The binder covers two neighbouring patches on a bacterial DEAD/DEAH box helicase. One is a polar surface rich in aspartates, with a phenylalanine on an adjoining loop, and the other is a helical stretch lined with leucines and lysines. The binder is a helical miniprotein of 69 residues.

Target sequence: MKFNPHEYQKYAIGYIKTHPVAAILLGCGLGKTSIALTAIDDMLHDSFEVRKVLIVAPIRVAKVSWPDEIQKWDHLSDLKYAVAVGTQEERIAALQADADIYIINRENLSWLIDESGLPFDFDMCVLDELSSFKNWQSKRFKSFMKVRPRLKRVIGLTGTPSSNGLMDLFAEFRCLDMGERLGRFIGQYRNSYFKPDRRNGNIVYSYKLLPGAEEEIYRKISDITISMKSTDLLQMPELVNSEYTVTLDEEEKEKYESLKKDLILPLTEGGEITAANAAALSGKLVQMANGAVYSDDGEVIS

Starting binder: SRLFALLMAAFKFLKKYGVKPKDFTLEDHRKMAKEYGLDKEGVERFEELAKKQGAASFLTKMIIRFLRK

A model of the two together, with the target as the first chain:
């Protein structure tokens, strides 16, 4: 299937590529998986910034949704993935397979880190359903924090980042940025942004936000966070694909034919590239060559 | 993008040395990477992929990928 991203999807893809740590807080049905996979594919195969990706997700999402999304889109056809769900033997076999992307269910993350004996050598991690990490006392959180310093890139995906209030963000963002924005210690986070609401003696049962704390918390995380509601995005103009037909002048036509003869036609004769793909490549190369020719300073287009 | 830098370097190399794309070798890739100043991290990744697939096949795959974008 051809991928035709909306403007907000293009923005989010670019955001992931330019932010090694990011929270993608998009509502359900806004394509968080296709956004993440497109960015991953670009970083694996275009910029070569990423070699090995771990996706942590709920079990059904790990078994079905991520594999289905990879298989659905034509532009993702170069991705190799392995699904590490099932018996211990099946998970080990998947994790030892030669793939770009390894998909594990969140219930087995602690096993992978603490028990499997396998190296944790991923350079990027996707935390699908970031709210699965909101409990700073959980085994899952504690295990992840052991390996977090080894990861160069971490992104969190959720439409519900704070279902139990802004207290949830402490652990979630600590998984992302190691406490840079909201701090490393829950006591300090509480003292900065909350006051006790209900208590019995020294035991506090609930906390209430201090005045202005919500705005300050969002401000502190804003440089690594995208947040859009489906309601807001449904009112946006849909991205219309603009195809420019450029009429070549005689000089450009000669350059095009030379590039076609010397570079493109030999590739089609090998049978690995179609005539349509060869024509598209010729057009792109002519555009790049014209940019380099028109530069009086002699700079190369990157 | 490193992909764009790879393709531009490949075009210059093939033209300069008269190498046909189907005859592109791993040694040609190494010469190309050195001559055109491709960055170290990208070169290591490109070489790894070229070893797995063959250098001519890798080049063709990257050209096809560029066309999809």
């Amino acid at each position: 299937m051809k991928f035709n991203p909306h403007e907000y999807q293009k923005y989010a893809i670019g955001y992931i590529k330019t932010h090694p740590v990011a929270a993608i807080l998009l509502g359900c049905g806004l394509g968080k998986t296709s956004i993440a996979l497109t960015a991953i594919d670009d970083m694996l195969h275009d910029s070569f910034e990423v070699r090995k990706v771990l996706i942590v997700a709920p079990i059904r999402v790990a078994k079905v949704s991520w594999p289905d999304e990879i298989q659905k889109w034509d532009h993702l056809s170069d991705l190799k993935y392995a699904v590490a769900v099932g018996t211990q033997e099946e998970r080990i076999a998947a994790l030892q397979a030669d793939a770009d992307i390894y998909i594990i269910n969140r219930e087995n993350l602690s096993w992978l880190i603490d028990e499997s004996g396998l190296p944790f050598d991923f350079d990027m991690c996707v935390l699908d359903e970031l709210s699965s990490f909101k409990n700073w006392q959980s085994k899952r959180f504690k295990s992840f924090m052991k390996v977090r310093p080894r990861l160069k890139r971490v992104i969190g995906l959720t439409g519900t980042p704070s279902s139990n209030g802004l207290m949830d963000l402490f652990a979630e963002f600590r998984c992302l940025d190691m406490g840079e924005r909201l701090g490393r210690f829950i006591g300090q986070y509480r003292n900065s942004y909350f006051k006790p609401d209900r208590r019995n003696g020294n035991i506090v049962y609930s906390y209430k936000l201090l005045p202005g704390a919500e705005e300050e918390i969002y401000r502190k995380i804003s440089d690594i966070t995208i947040s859009m509601k489906s309601t807001d995005l449904l009112q946006m103009p849909e991205l219309v694909n603009s195809e420019y037909t450029v009429t070549l002048d005689e000089e450009e036509k000669e350059k095009y034919e030379s590039l076609k003869k010397d570079l493109i036609l030999p590739l089609t004769e090998g049978g690995e590239i179609t005539a349509a793909n060869a024509a598209a490549l010729s057009g792109k190369l002519v555009q790049m060559a014209n940019g380099a020719v028109y530069s009086d300073d002699g700079e190369v287009i990157s | 993008s490193r992909l764009f830098a790879l393709l531009m370097a490949a075009f210059k190399f093939l033209k300069k040395y008269g190498v046909k794309p189907k005859d592109f070798t791993l040694e040609d890739h190494r010469k190309m990477a050195k001559e055109y100043g491709l960055d170290k991290e990208g070169v290591e990744r490109f070489e790894e992929l070229a070893k797995k697939q063959g250098a001519a096949s890798f080049l063709t795959k990257m050209i096809i990928r560029f066309l999809r974008k």

Every structure described here, like every gain, loss or neutral effect, is a computational estimate and not a measurement. Each variant is made from the working design, the best binder up to that point, and is compared with it. All mutations are in the binder.

## Variant 1: positions 2 and 48

The mutations are R to P at position 2, in helix 1, and E to K at position 48, in helix 3. Binder R2 hydrogen-bonds to the backbone of target D46, S47 and F48, while binder E48 forms a salt bridge with target R51.

Upon these mutations, the complex is predicted to form less readily, and no reliable binding geometry emerges. Either could be responsible: proline has no backbone NH to donate, and lysine would bring a positive charge toward the target arginine.

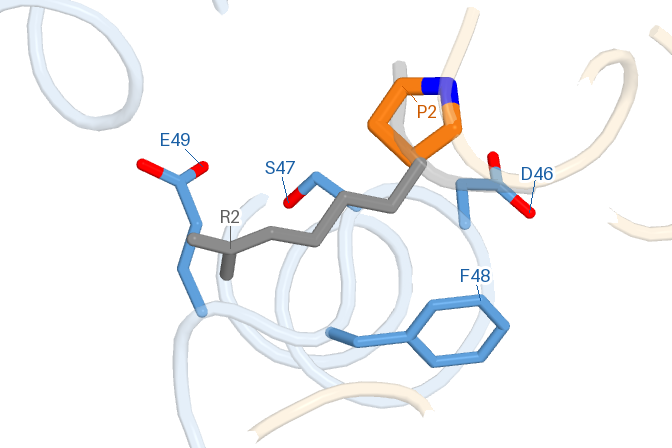
R to P at position 2, with the old side chain gray, the new one orange and target D46, S47, F48 and E49 blue. Only one of the repeated predictions is pictured each time, with dashes for its possible hydrogen bonds; the text counts only contacts that most of the models share.

## Variant 2: positions 65 and 68

Helix 4 receives R to K at position 65 and R to H at position 68. Binder R65 forms salt bridges with target D41, D42, D46 and D78. Binder R68 shares the last of these aspartates and hydrogen-bonds to target S77.

The binder bearing both mutations is expected to engage the target less tightly than the working design does. Its placement is uncertain, but lysine and histidine plausibly cannot reproduce the way arginine's broad guanidinium group grips carboxylates.

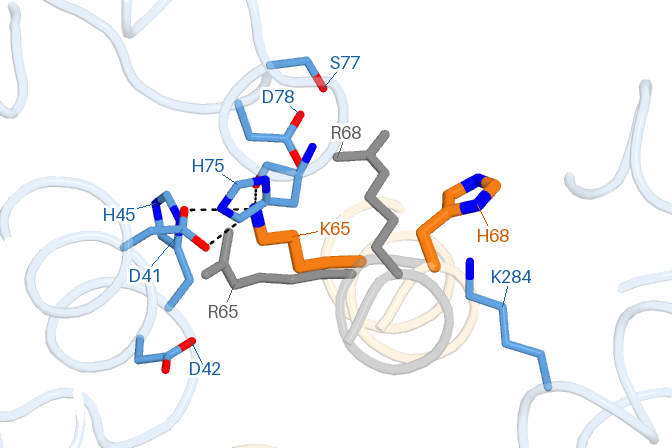
R to K at position 65 and R to H at position 68, with target D41, D42, S77 and D78.

## Variant 3: position 65

The single mutation R to Q at position 65 replaces the arginine that lies against target H45 and among the aspartates.

When it is introduced into the working design, predicted binding is weakened, and the binder cannot be placed with confidence. Glutamine can still donate hydrogen bonds, so the site probably needs arginine's charge, its reach, or both.

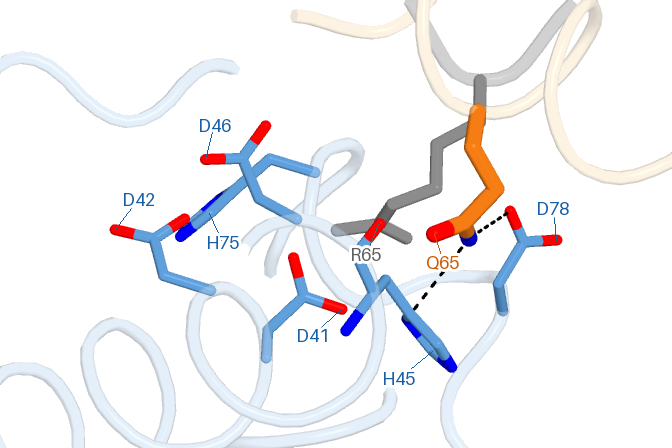
R to Q at position 65, with target D41, D42, H45, D46 and D78.

## Variant 4: positions 11 and 69

This variant combines F to Y at position 11, in helix 1, with K to Y at position 69, the C-terminus. Binder F11 rests on target L259 and L263, and binder K69 pairs with target D42 and D46.

Here the mutations keep computed binding about steady, and neither is adopted. Binder Y11 retains the leucine contacts, reaches target D262 and hydrogen-bonds to target S258, whereas binder Y69 only grazes target K284. The added contacts may offset the lost salt bridges.

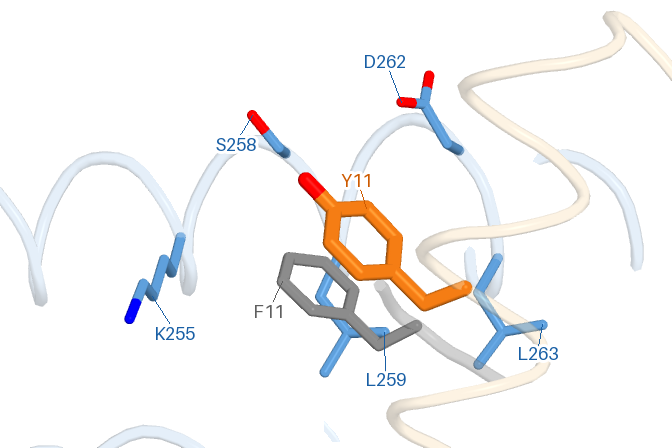
F to Y at position 11, with target S258, L259, D262 and L263.

## Variant 5: positions 11 and 64

F to S at position 11 removes the ring that meets target L259 and L263. I to L at position 64 reshapes a helix 4 side chain touching target I273.

Regarding the target, this variant is predicted to be a better binder than the working design, and it takes over that role. The binder shifts: its S11 makes only glancing contact, its L64 meets target L267, and its F4 leaves target M288 for K255, Y256 and L259. Binder F66 loses contact with target K284. The smaller serine may let the helices settle differently, though the two mutations cannot be credited separately.

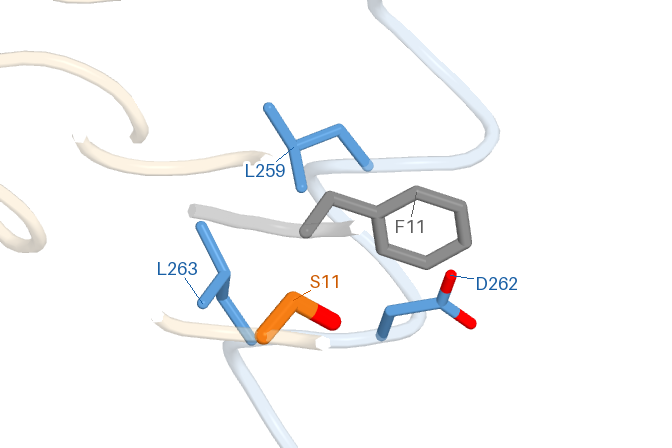
F to S at position 11, with target L259, D262 and L263.

## Variant 6: positions 1 and 48

S to H at position 1 accompanies E to Q at position 48. The N-terminal serine brushes target D46 and Y256, and the glutamate now lies just within reach of target R51.

Upon these mutations, the modelled complex forms far less readily. Binder H1 finds no lasting partner, although binder Q48 hydrogen-bonds to target R51 and binder L6 reaches target F48. The contacts do not explain so large a loss.

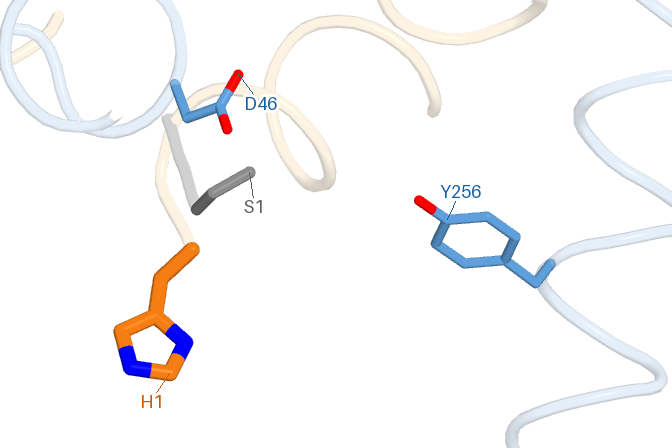
S to H at position 1, with target D46 and Y256.

## Variant 7: positions 3 and 68

The mutations are L to N at position 3 and R to K at position 68. Binder L3, in helix 1, lies against target D46 and F48 and shares a backbone hydrogen bond with the aspartate. Binder R68 pairs with target D78.

The binder bearing this pair is predicted to engage the target less tightly than the working design does. Binder N3 still touches target D46 but loses the hydrogen bond and the phenylalanine contact, while binder K68 has no stable partner. Both losses may contribute.

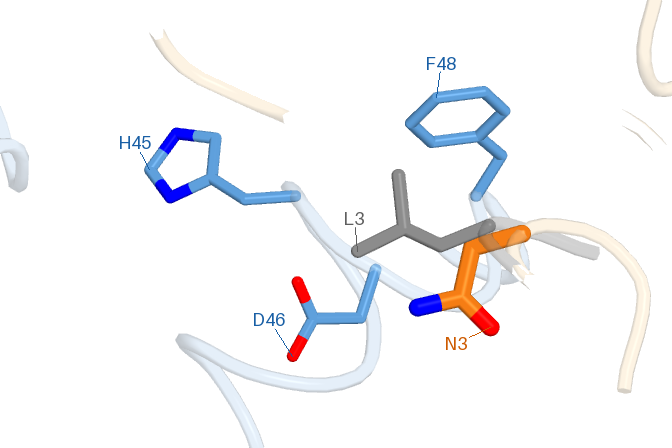
L to N at position 3, with target H45, D46 and F48.

## Variant 8: positions 4 and 65

F to Q at position 4 replaces the helix 1 ring lying on target K255, Y256 and L259. R to S at position 65 replaces the arginine bonded to target D41, H45 and D78.

When both enter the working design, computed binding is greatly weakened, and no dependable arrangement of the complex is found. A likely reason is that the binder gives up an anchor on each patch at once.

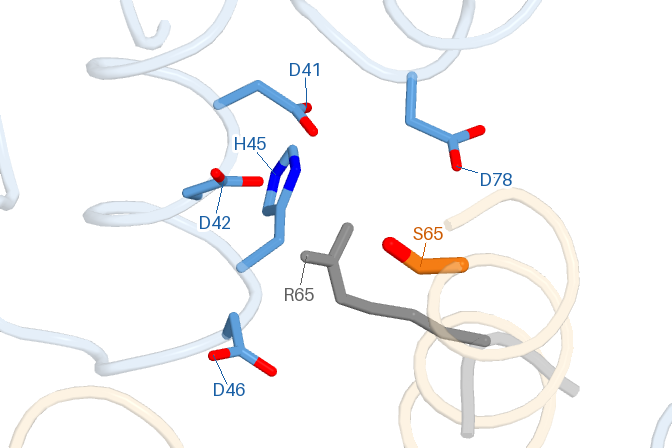
R to S at position 65, with target D41, D42, H45, D46 and D78.

## Variant 9: position 8

M to L at position 8 alters a helix 1 residue that leans on target L259.

Here the mutation keeps predicted binding essentially steady and is not carried forward. Leucine touches the same partner, which suggests that either nonpolar side chain can supply this contact.

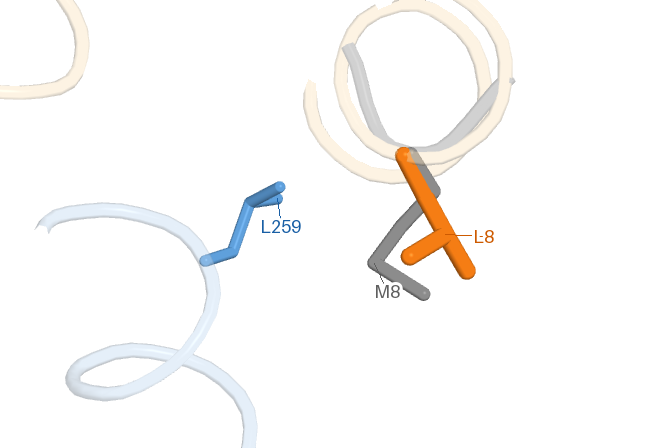
M to L at position 8, with target L259.

## Variant 10: position 21

P to L at position 21 changes a binder loop residue that sits against target P266 and L267.

Toward the target, this variant is expected to be a better binder than the working design, and the mutation is kept. Leucine holds the same partners, and binder L14 now also meets target P266. A larger nonpolar side chain, or a loop freed from proline's constraint, may fit this hydrophobic edge more closely.

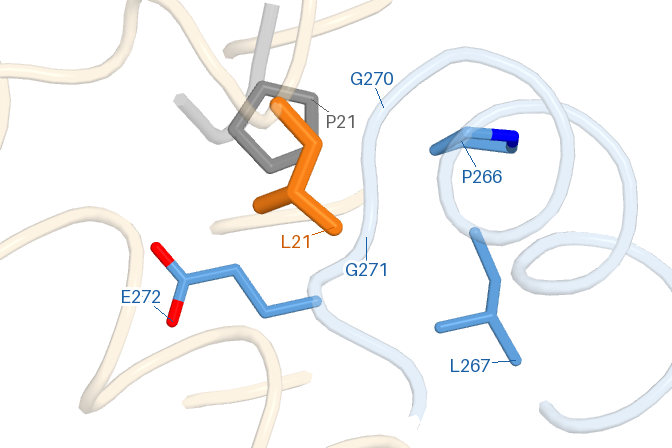
P to L at position 21, with target P266, L267 and G270.

## Variant 11: position 68

R to E at position 68 reverses the charge of a side chain paired with target D78.

Upon this mutation, the complex is predicted to form far less readily. Binder E68 instead touches target L281 and makes a backbone hydrogen bond to target K284, while binder R65 trades its salt bridge with target D78 for one with D42. Charge repulsion probably drives the rearrangement, which costs target D78 both its arginine partners.

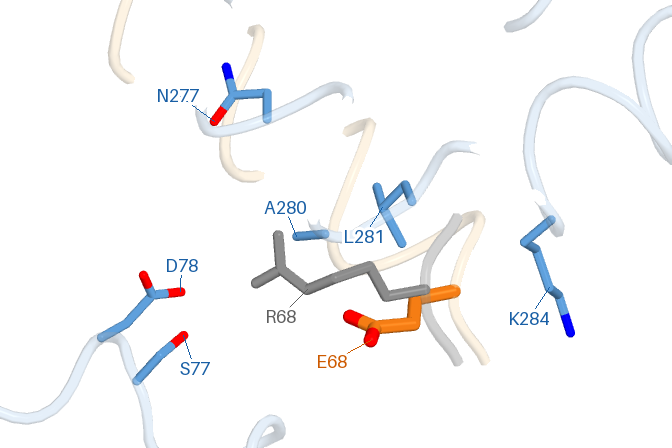
R to E at position 68, with target D78, L281 and K284.

## Variant 12: positions 4 and 45

F to N at position 4 comes with R to A at position 45, in helix 3. The phenylalanine contacts target Y256 and L259. The arginine lies along target F48 and R51, close to the latter's like charge.

The binder bearing these mutations is modelled to engage the target far less tightly than the working design does. Binder N4 scarcely reaches target L259, and binder A45 keeps only target F48. Among other changes, binder K15 gains a salt bridge with target D262, but binder R2 loses its backbone bond to target D46. Lost packing seems to outweigh any relief of repulsion.

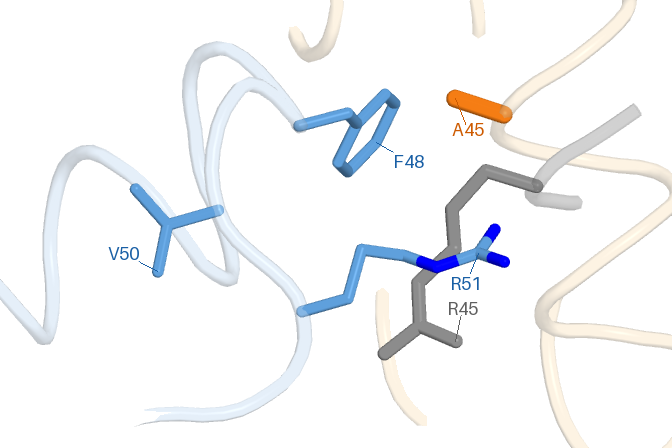
R to A at position 45, with target F48, V50 and R51.

## Variant 13: positions 52 and 67

The mutations are K to Y at position 52, in helix 3, and L to G at position 67, in helix 4. The lysine pairs with target D98. The leucine touches target K260, and its backbone hydrogen-bonds to target K284.

When they are introduced into the working design, predicted binding is sharply weakened, leaving the binder's position unresolved. Tyrosine cannot form the salt bridge, and glycine removes packing and may fray the helix, so either could be at fault.

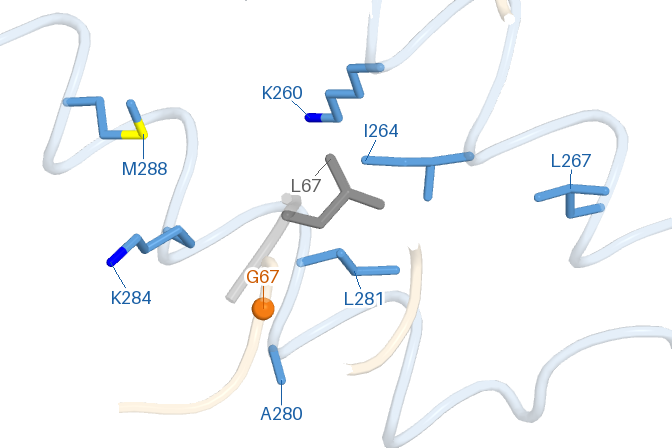
L to G at position 67, with target K260, I264 and K284.

## Variant 14: positions 50 and 69

A to M at position 50 is paired with K to R at position 69. The alanine, in helix 3, has no persistent target contact, and the lysine now pairs only with target D46.

Here the mutations raise computed binding, and both join the working design. Binder R69 bridges target D42 and D46, as suits a guanidinium group, while binder M50 still lacks a steady partner. The added salt bridge is the visible explanation, but methionine could also help within the binder's own fold.

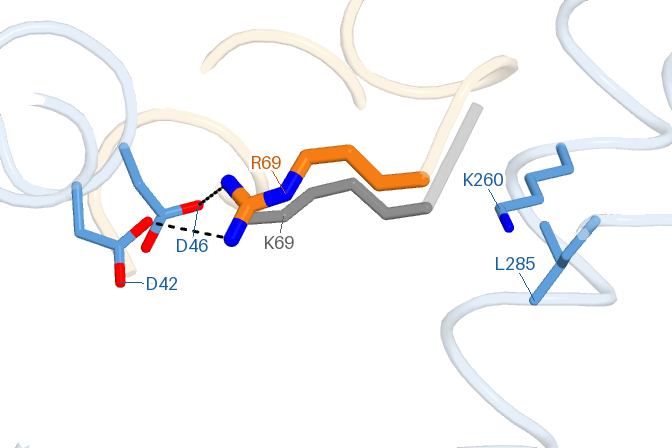
K to R at position 69, with target D42 and D46.

## Variant 15: positions 2 and 48

R to Q at position 2 accompanies E to Y at position 48. The arginine hydrogen-bonds to the backbone of target D46 and S47 and rests on target F48. The glutamate only skims target R51.

Regarding the target, this variant is predicted to be a worse binder than the working design. Binder Q2 preserves the other contacts but loses the hydrogen bond to target S47, and binder Y48 finds no steady partner. The missing bond may account for part of the decline.

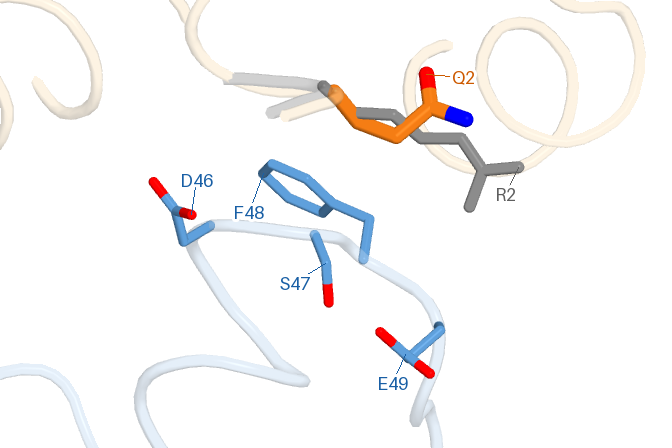
R to Q at position 2, with target D46, S47 and F48.

## Variant 16: positions 45 and 67

R to L at position 45 replaces a side chain touching target F48 and R51. L to Y at position 67 enlarges one now touching target K260 and I264.

Upon these mutations, the complex is expected to form far less readily. Binder L45 loses target F48, while binder Y67 gains hydrogen bonds and spreads over target L263, L267, L285 and M288. Despite these and other gains, binder F66 loses target L263 and binder R69 loses target D42. The bulky ring may make its contacts at its neighbours' expense, though position 45 could matter as much.

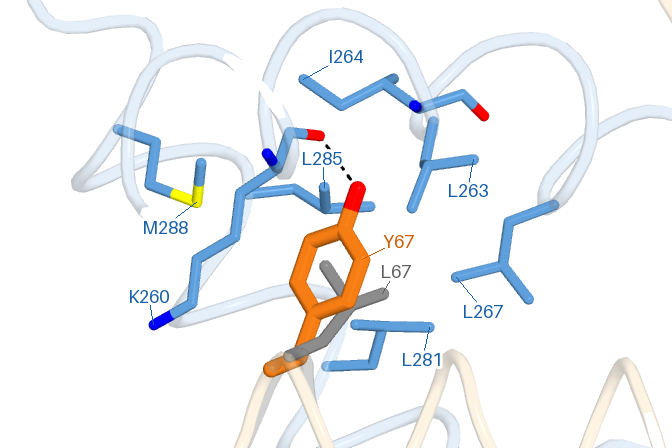
L to Y at position 67, with target K260, L263, I264 and M288.

## Variant 17: positions 45 and 68

This variant carries R to Y at position 45 and R to F at position 68. The first arginine lies on target F48 and R51, and the second pairs with target D78.

The binder bearing both rings is predicted to engage the target less tightly than the working design does. Binder Y45 keeps both partners and hydrogen-bonds to the backbone of target V50, while binder F68 turns to target A280, L281 and K284. The new contacts probably fail to repay the lost salt bridge.

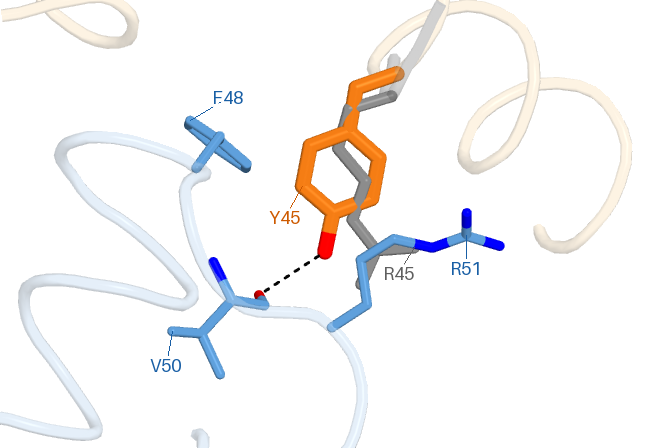
R to Y at position 45, with target F48, V50 and R51.

## The final design

The best design overall carries F to S at position 11, P to L at position 21, A to M at position 50, I to L at position 64 and K to R at position 69. It is predicted to bind far better than the starting binder, and its interface is modelled with confidence.

Final binder: SRLFALLMAASKFLKKYGVKLKDFTLEDHRKMAKEYGLDKEGVERFEELMKKQGAASFLTKMILRFLRR

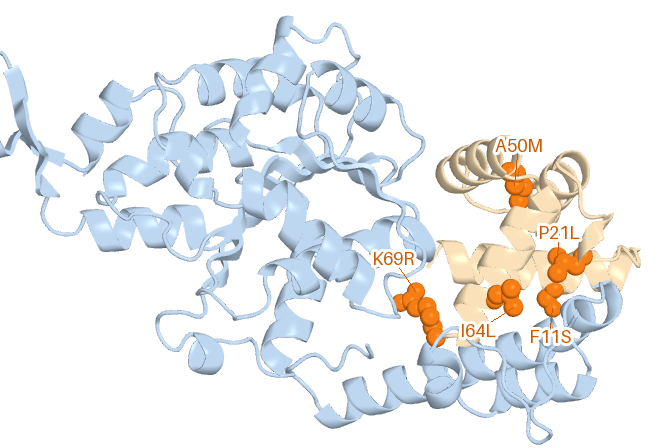
The final complex, with the target pale blue, the binder pale orange and the side chains that differ from the start as orange spheres.

## What the target favors

At the acidic patch, the predictions favor arginines near the binder's C-terminus: R65 for target D41 and D78, R68 for target D78, and R69 for target D42 and D46. Single mutations support the first two, while the evidence for the third comes from a pair. Nearby, binder R2 and L3 hold the backbone of target D46, and binder K52 pairs with target D98. Target F48 is surrounded by binder L3, F46, L49, F58 and M62, together with the long side chain of R45.

At the leucine-rich patch, the predictions favor nonpolar side chains that fit. Binder F4 and F66 cover target Y256 and L259, binder L21, I63 and L64 gather around target L267, and binder L67 meets target I264. Position 8 accepts methionine or leucine, and position 11 does not need a ring.

The predictions argue most directly against neutralizing binder position 65 or reversing the charge at 68. Paired mutations also caution against lysine at either site, polar residues at 3 and 4, glycine or tyrosine at 67, and replacing binder R2, R45 or E48. Extra contacts alone are a poor guide: the favored binder keeps its salt bridges to the aspartates while fitting closely against the leucines.